# A nanobody against an Actinomadura DUF4352 domain-containing protein

The starting design is a 114-residue nanobody set against helices and loops of a DUF4352 domain-containing protein from Actinomadura. All structures and outcomes here are computed, and only experiments could confirm the effects on binding.

Target sequence: MTPPGQTSPGSSRPTPSPSLVENNGTLESPLSDFKASVLGVSWATTLTDPQNGTTKPKGRYLLVRLALRNITKHPTHPPAHLSLHTADASEYAPEWDQTFGQTVLVGRGKVNDLNPGARTTLVLVYDIPAGTKPKAVAELKL

Starting nanobody: QVQLQESGGGLVQAGGSLRLSCAASGSISSSDPMGWYRQAPGKQREFVAISISSNKYYAGSVKGRFTISRDNAKNTVYLQMNSLEPEDTAVYYCNVYKGSTRYWGQGTQVTVSA

In silico complex, binder last:
Amino acid sequence: MTPPGQTSPGSSRPTPSPSLVENNGTLESPLSDFKASVLGVSWATTLTDPQNGTTKPKGRYLLVRLALRNITKHPTHPPAHLSLHTADASEYAPEWDQTFGQTVLVGRGKVNDLNPGARTTLVLVYDIPAGTKPKAVAELKL
Amino acid sequence: QVQLQESGGGLVQAGGSLRLSCAASGSISSSDPMGWYRQAPGKQREFVAISISSNKYYAGSVKGRFTISRDNAKNTVYLQMNSLEPEDTAVYYCNVYKGSTRYWGQGTQVTVSA
């Protein structure tokens, strides 16, 4: 059963200057370790997985499916905290239980270690008001 | 198999603080999500906080009051709970995801009196 009231701690992302210099990766994009693309966007009025059962959103579920490939030389983690940006300039955090459920528990991908060069799908789930127009997840236009 | 042992629960007055600990046995990496859920009597278990590597996520009702932290060398996750309210009264459960499997601890009671 999915807890209500989830929020994202990483809803804003500082963007470092694209300097050749001292931006030593201190304020990098959550996607900087990945080659990422949007596989699809869909809506749902309920979601089901083996551990949470069937859950309902406060608004409607938005599912954003990403393909990710680790482009670094070390294990990385798919960034399951990416903010959704909407046309009215609102930001929404992913719902952790449904993101984990729709990525891992139903067998679409993983959220733990992704070895160099490896690929996964990440299914980000948001609970947003009906009629809200999604615009982007992090820097990825939808 | 992973076994989880919670500690640190108890009775506290509103406005007070408690620190929960959860030690995991077995092989756990920093990328295995570890966190906290809670269940009040007659209610469904709800998400509180989770730590994945360097990322932290919180339920809206606890954001700014609770802090999750993790000591990967000890396979231990902590929940610092400040500014406690009576509505925080619940059994707090530690969990870890290893692969597709979710492991739960036995729970520790937190009671916040008015």

Numbering is sequential along each chain, without an antibody scheme. The binder's F47, I50 and I52 gather around target W96, while its Y37 hydrogen-bonds to target D97. From CDR1, S31 rests against target N112 and D113. In CDR2, S53 hydrogen-bonds to target H77 and Y57 to target H81. From CDR3, Y97 lies on target F100, and R102 touches target Q51 and forms a salt bridge with D97. Each step makes substitutions in the working design, the best binder so far, and is compared with it.

Step 1. Y97L replaces the CDR3 tyrosine lying on target F100. The variant ranks worse and has no reliable placement, so Y97 stays. Leucine is still hydrophobic, but probably cannot reproduce the broad contact between two aromatic rings.

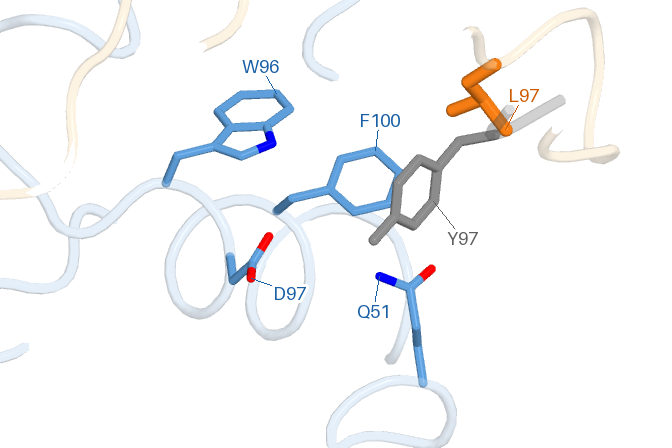
Y97L near target W96, D97 and F100, with the old side chain gray, the new one orange and target residues blue. In every panel, a dashed line is a polar contact in that particular model; the description keeps to bonds found in a majority of the models.

Step 2. Y57L and A59Y alter CDR2, where Y57 contacts target A80 and H81 and A59 has no consistent partner. The pair ranks better and becomes the working design. In a shifted pose, L57 packs against target H81 and W96, while Y59 finds no lasting contact. Binder Y97 gains packing and a hydrogen bond with W96, and R102 a hydrogen bond to target Q51. Fuller burial of the tryptophan may outweigh the lost hydrogen bond to H81, though neither substitution is tested alone.

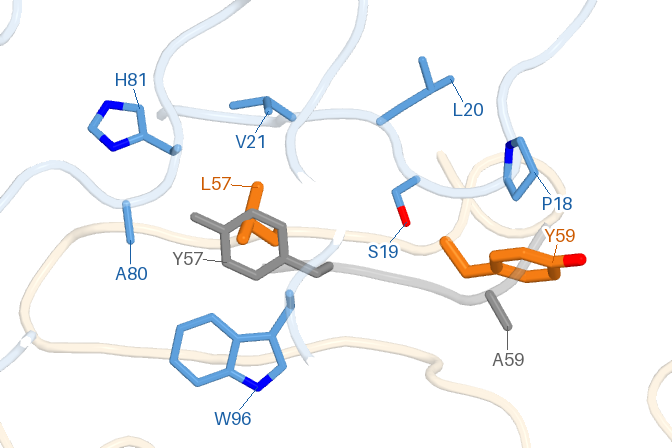
Y57L and A59Y near target A80, H81 and W96.

Step 3. S31K, I52Y and S53I replace serines that hydrogen-bond to target D113 and H77, and an isoleucine grazing target V111. This ranks far worse, with no dependable pose. All three side chains grow, so crowding is plausible, but the blame cannot be divided.

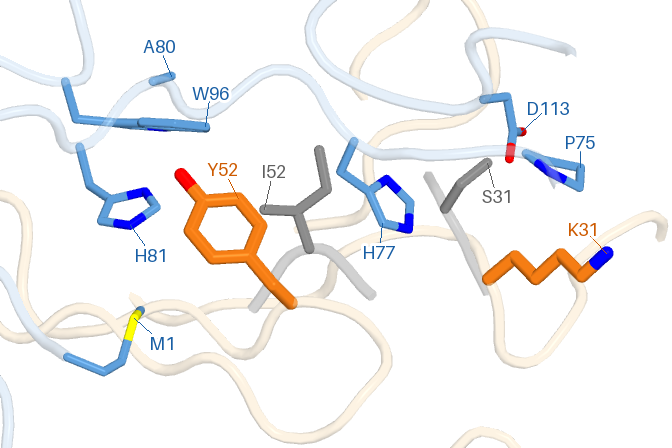
I52Y and S31K near target H77, W96 and D113.

Step 4. I50Y changes a residue pressed against target W96, and Y58V one with no regular target contact. Together they rank far worse, and the binder's position becomes uncertain. Tyrosine may be too large beside W96, although the valine could also contribute.

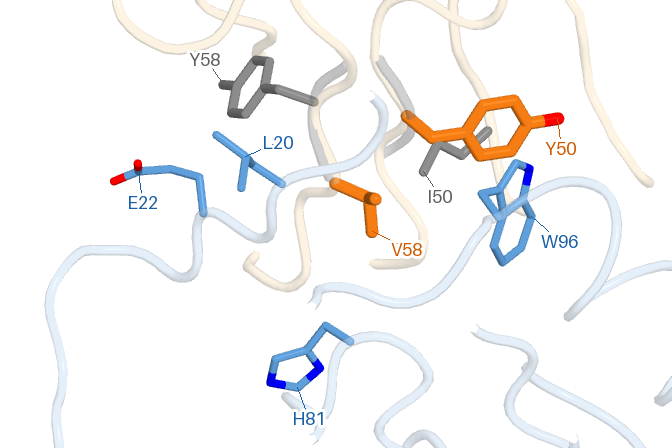
Y58V and I50Y, laid onto the earlier pose, near target L20, H81 and W96.

Step 5. Y58W changes that same CDR2 tyrosine alone. The design ranks far worse and yields no convincing complex. Since Y58 has no steady partner to lose, the contacts do not explain this.

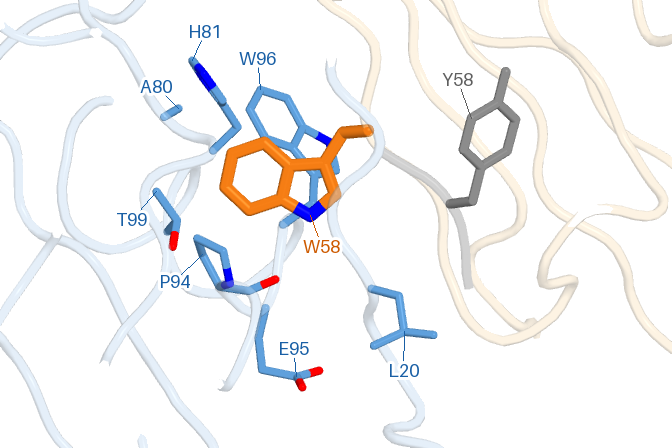
Y58W, laid onto the earlier pose, near target L20, H81 and W96.

Step 6. D32N alters a CDR1 aspartate hydrogen-bonded to target N112, and S100L a CDR3 serine with a backbone hydrogen bond to target Q51. The result ranks far worse, without a settled pose. Either the lost charge or the added bulk could be responsible.

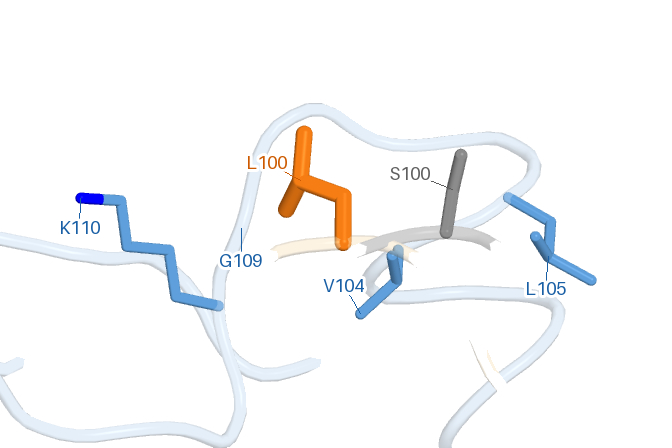
S100L near target V104, L105, G109 and K110.

Step 7. S53R, L57I and Y58R all fall in CDR2, where S53 bonds to target H77, L57 packs on target H81 and W96, and Y58 has no fixed partner. The trio ranks far worse and cannot be placed with confidence. Two long cations may be hard to accommodate, and isoleucine's earlier branching may spoil the leucine's fit.

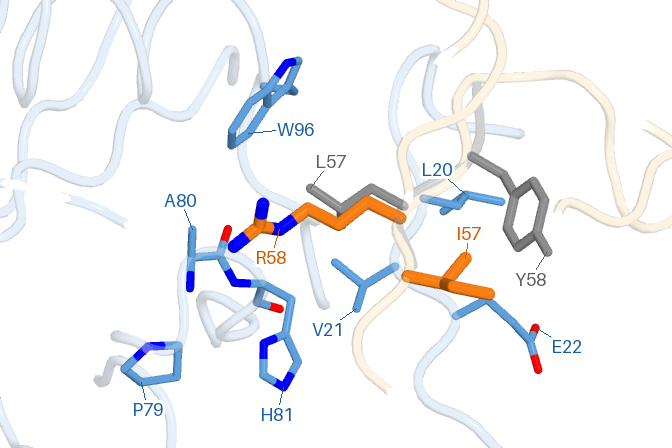
Y58R and L57I, laid onto the earlier pose, near target A80, H81 and W96.

Step 8. Y59W enlarges a CDR2 residue that makes no sustained target contact. It ranks far worse, leaving the pose unresolved. No lost contact accounts for this, though the indole may simply need too much room.

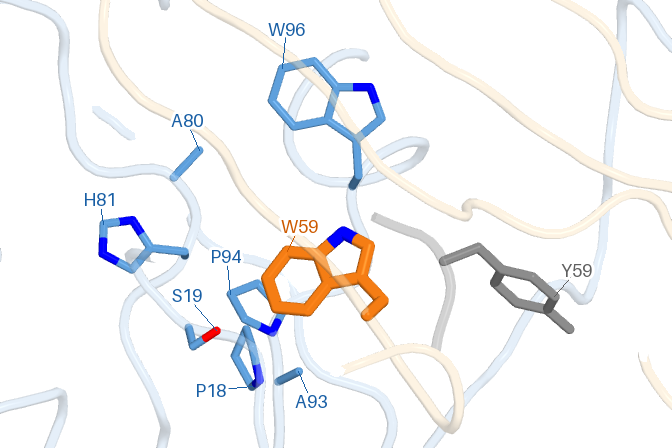
Y59W near target H81, A93, P94 and W96.

Step 9. I50W changes only the isoleucine resting on target W96. Here the design ranks far worse, and no credible pose emerges. Taken with step 4, this suggests that a large ring at 50 competes for the space the target's tryptophan occupies.

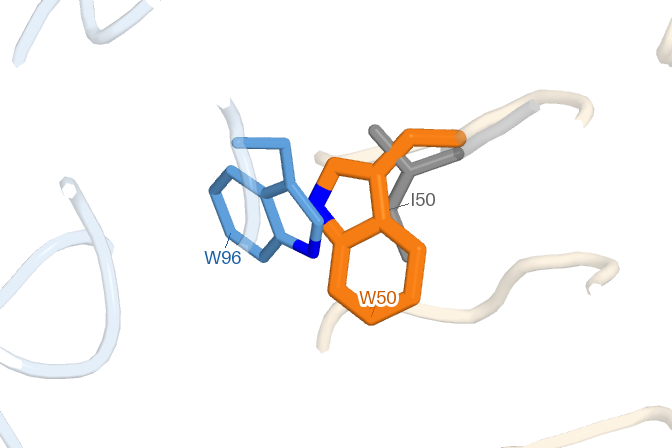
I50W, laid onto the earlier pose, beside target W96.

Step 10. S31A, I52Y and S54Y replace the serine bonded to target D113, the isoleucine brushing target V111 and a serine with no steady partner. The combination ranks far worse, with no trustworthy placement. I52Y is shared with step 3, which makes it a suspect without isolating it.

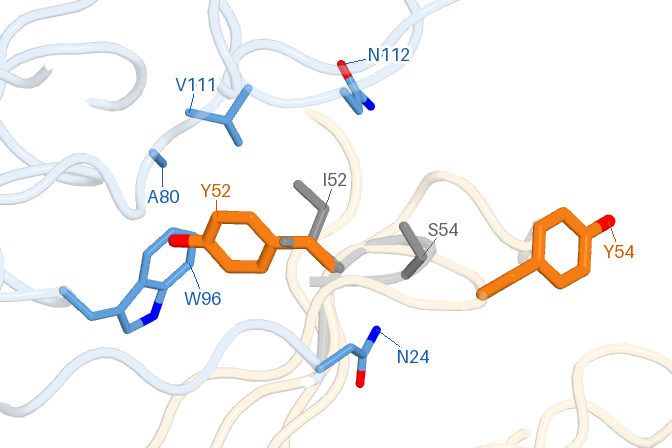
I52Y and S54Y, laid onto the earlier pose, near target W96, V111 and N112.

Step 11. S31G, S53Q and Y58G replace the serines bonded to target D113 and H77, along with the unpartnered tyrosine. This set ranks better and is carried forward. The pose moves: G31 skims target H77 and V111 through D113, Q53 packs against H77, and G58 just reaches target V21. Binder Y59 takes over packing on target H81 from N55. Both serine hydrogen bonds prove dispensable here, and the glycines may let the loops settle more comfortably.

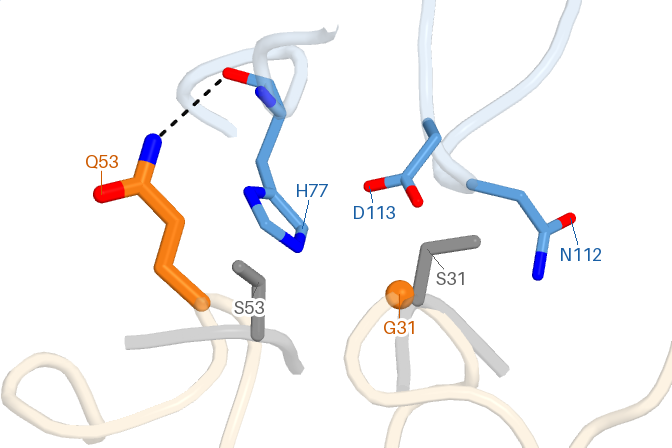
S31G and S53Q near target H77, N112 and D113.

Step 12. D32S and Q53G shorten the residue bonded to target N112 and the one packed against target H77. The pair ranks far better, giving a new working design. S32 and G53 only brush those partners, but the binder shifts so that I52 meets N112, K56 meets H77, and R102 forms a salt bridge with target D97. Y59 leaves target H81, and Y97 loses its hydrogen bond to target W96. The benefit seems indirect, with smaller side chains letting their neighbors reach the target.

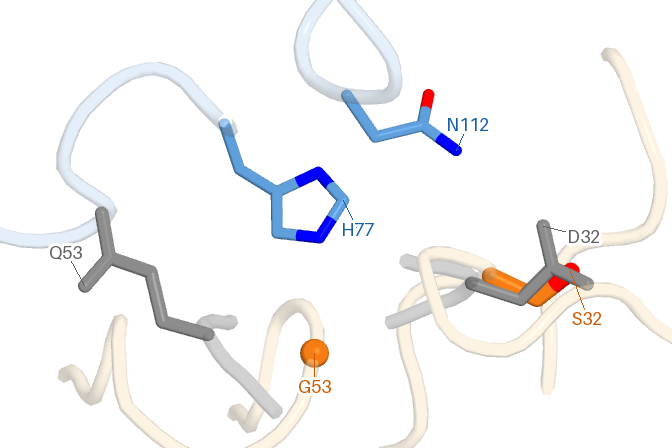
D32S and Q53G near target H77 and N112.

Step 13. Y59A restores the original alanine in place of a tyrosine that now only grazes target A93. It ranks better and is kept. A59 has no stable contact, but as the pose adjusts, binder N55 hydrogen-bonds to the backbone of target H77 and P78 and packs on H81, while K56 leaves H77. Removing the ring apparently helps CDR2 settle, which hints that the leucine carried step 2.

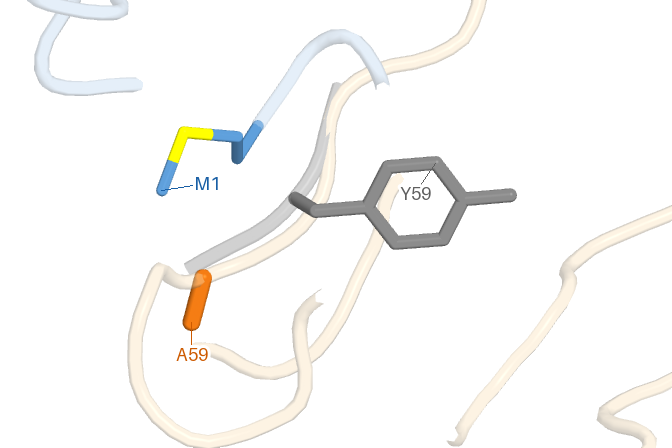
Y59A, with the old binder laid onto the new pose, and target M1.

Step 14. I50V, A59F and S100E change the isoleucine on target W96, the unpartnered alanine and a serine lightly touching target Q51, F100, V104 and L105. The variant ranks far worse despite making new contacts. V50 still meets W96, F59 packs on target A93 and P94, and E100 lies against L105 with a backbone hydrogen bond to Q51. However, the pose shifts, binder I52 loses target H77 and N112, and Y97 loses its hydrogen bond to Q51. The new packing apparently does not repay these losses.

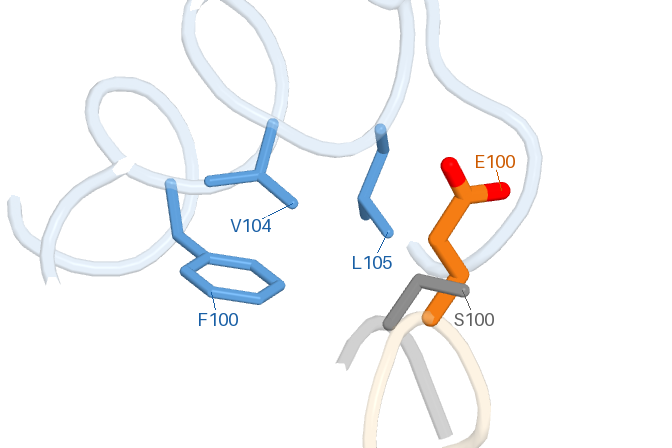
S100E near target F100, V104 and L105.

Step 15. G31H adds a side chain where the CDR1 backbone hydrogen-bonds to target N112. On its own, it ranks far worse. H31 packs on target T76 and bonds to H77, but the N112 bond disappears, and binder Y97 trades its hold on target Q51 for a hydrogen bond to W96. The histidine seems to gain local contacts by displacing the rest of the binder.

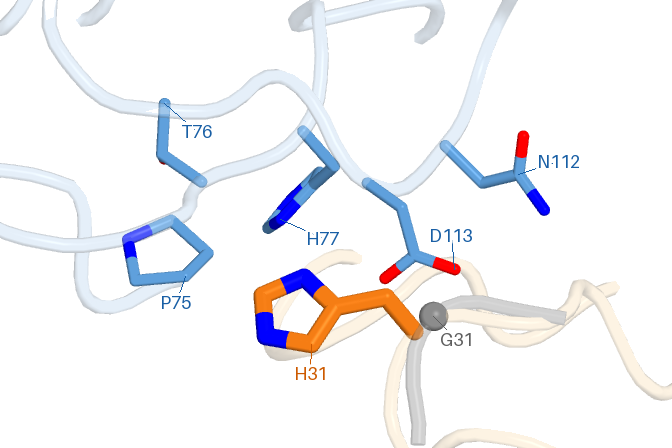
G31H near target T76, H77, N112 and D113.

Step 16. S100W replaces the CDR3 serine skimming target Q51, F100, V104 and L105. The substitution ranks far worse, and no clear binding arrangement is predicted. That largely hydrophobic patch might seem suited to tryptophan, but the results with leucine and glutamate are also consistent with limited room.

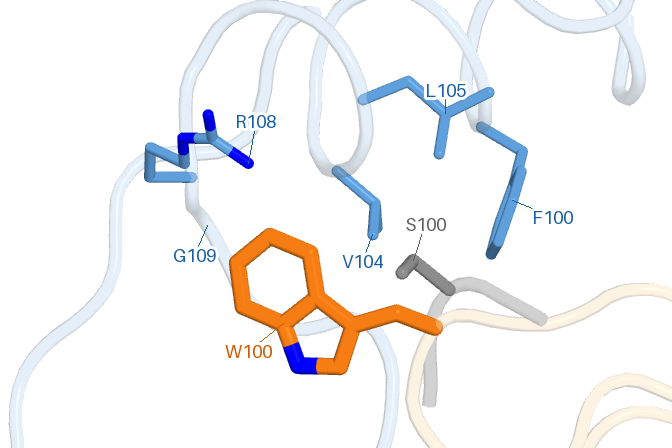
S100W near target F100, V104 and L105.

Step 17. L57W and R102S replace the leucine packed on target H81, P94 and W96 and the arginine lying against target Q51. This ranks far worse, with the pose left in doubt. Tryptophan may overfill the leucine's niche, and serine probably cannot reach Q51, but the effects are not separated.

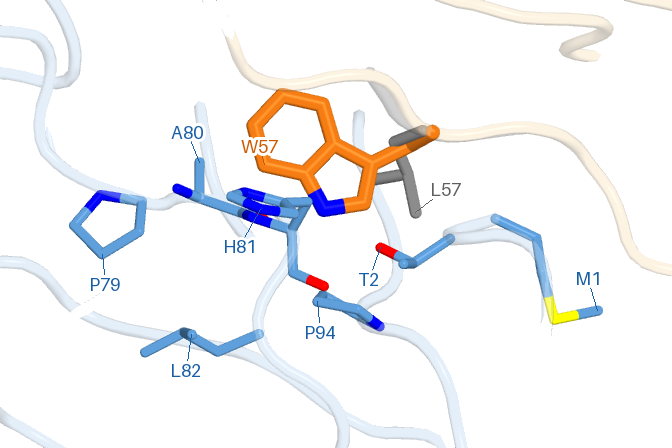
L57W, laid onto the earlier pose, near target H81, L82 and P94.

The best design is the one from step 13. It carries S31G, D32S, S53G, Y57L and Y58G, ranks far better than the start and has a confidently predicted interface.

Final nanobody: QVQLQESGGGLVQAGGSLRLSCAASGSISSGSPMGWYRQAPGKQREFVAISIGSNKLGAGSVKGRFTISRDNAKNTVYLQMNSLEPEDTAVYYCNVYKGSTRYWGQGTQVTVSA

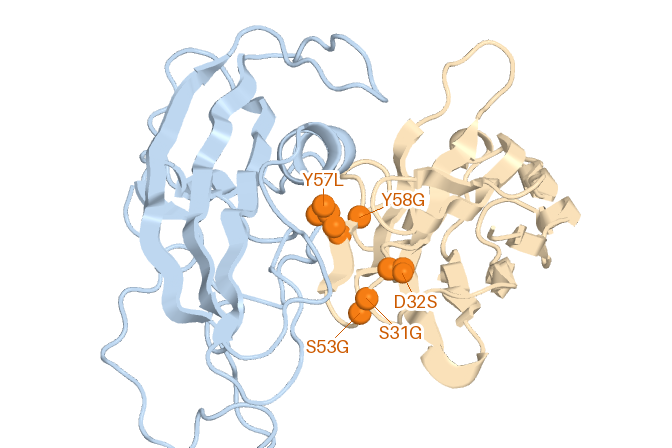
The final complex, with the target pale blue, the binder pale orange and side chains that differ from the start as orange spheres.

For this target, the predictions favor a close hydrophobic enclosure of W96, built from binder P33, F47, I50, I52, L57 and Y97. They prefer medium-sized aliphatic side chains at 50, 52 and 57, and tyrosine at 97, which also covers target F100 and hydrogen-bonds to Q51. Polar anchors surround this core: binder Y37 to target D97, N55 to the backbone of H77 and P78, S29 to D113, and the G31 backbone to N112. Binder R102 adds packing on Q51.

Around those anchors, the predictions favor small residues: glycine at 31, 53 and 58, serine at 32 and 100, and alanine at 59, although several of these are tested only in combination. They disfavor tryptophan at 50, 58, 59 and 100, histidine at 31, and added bulk that wins a local contact by pulling the binder away from its existing ones.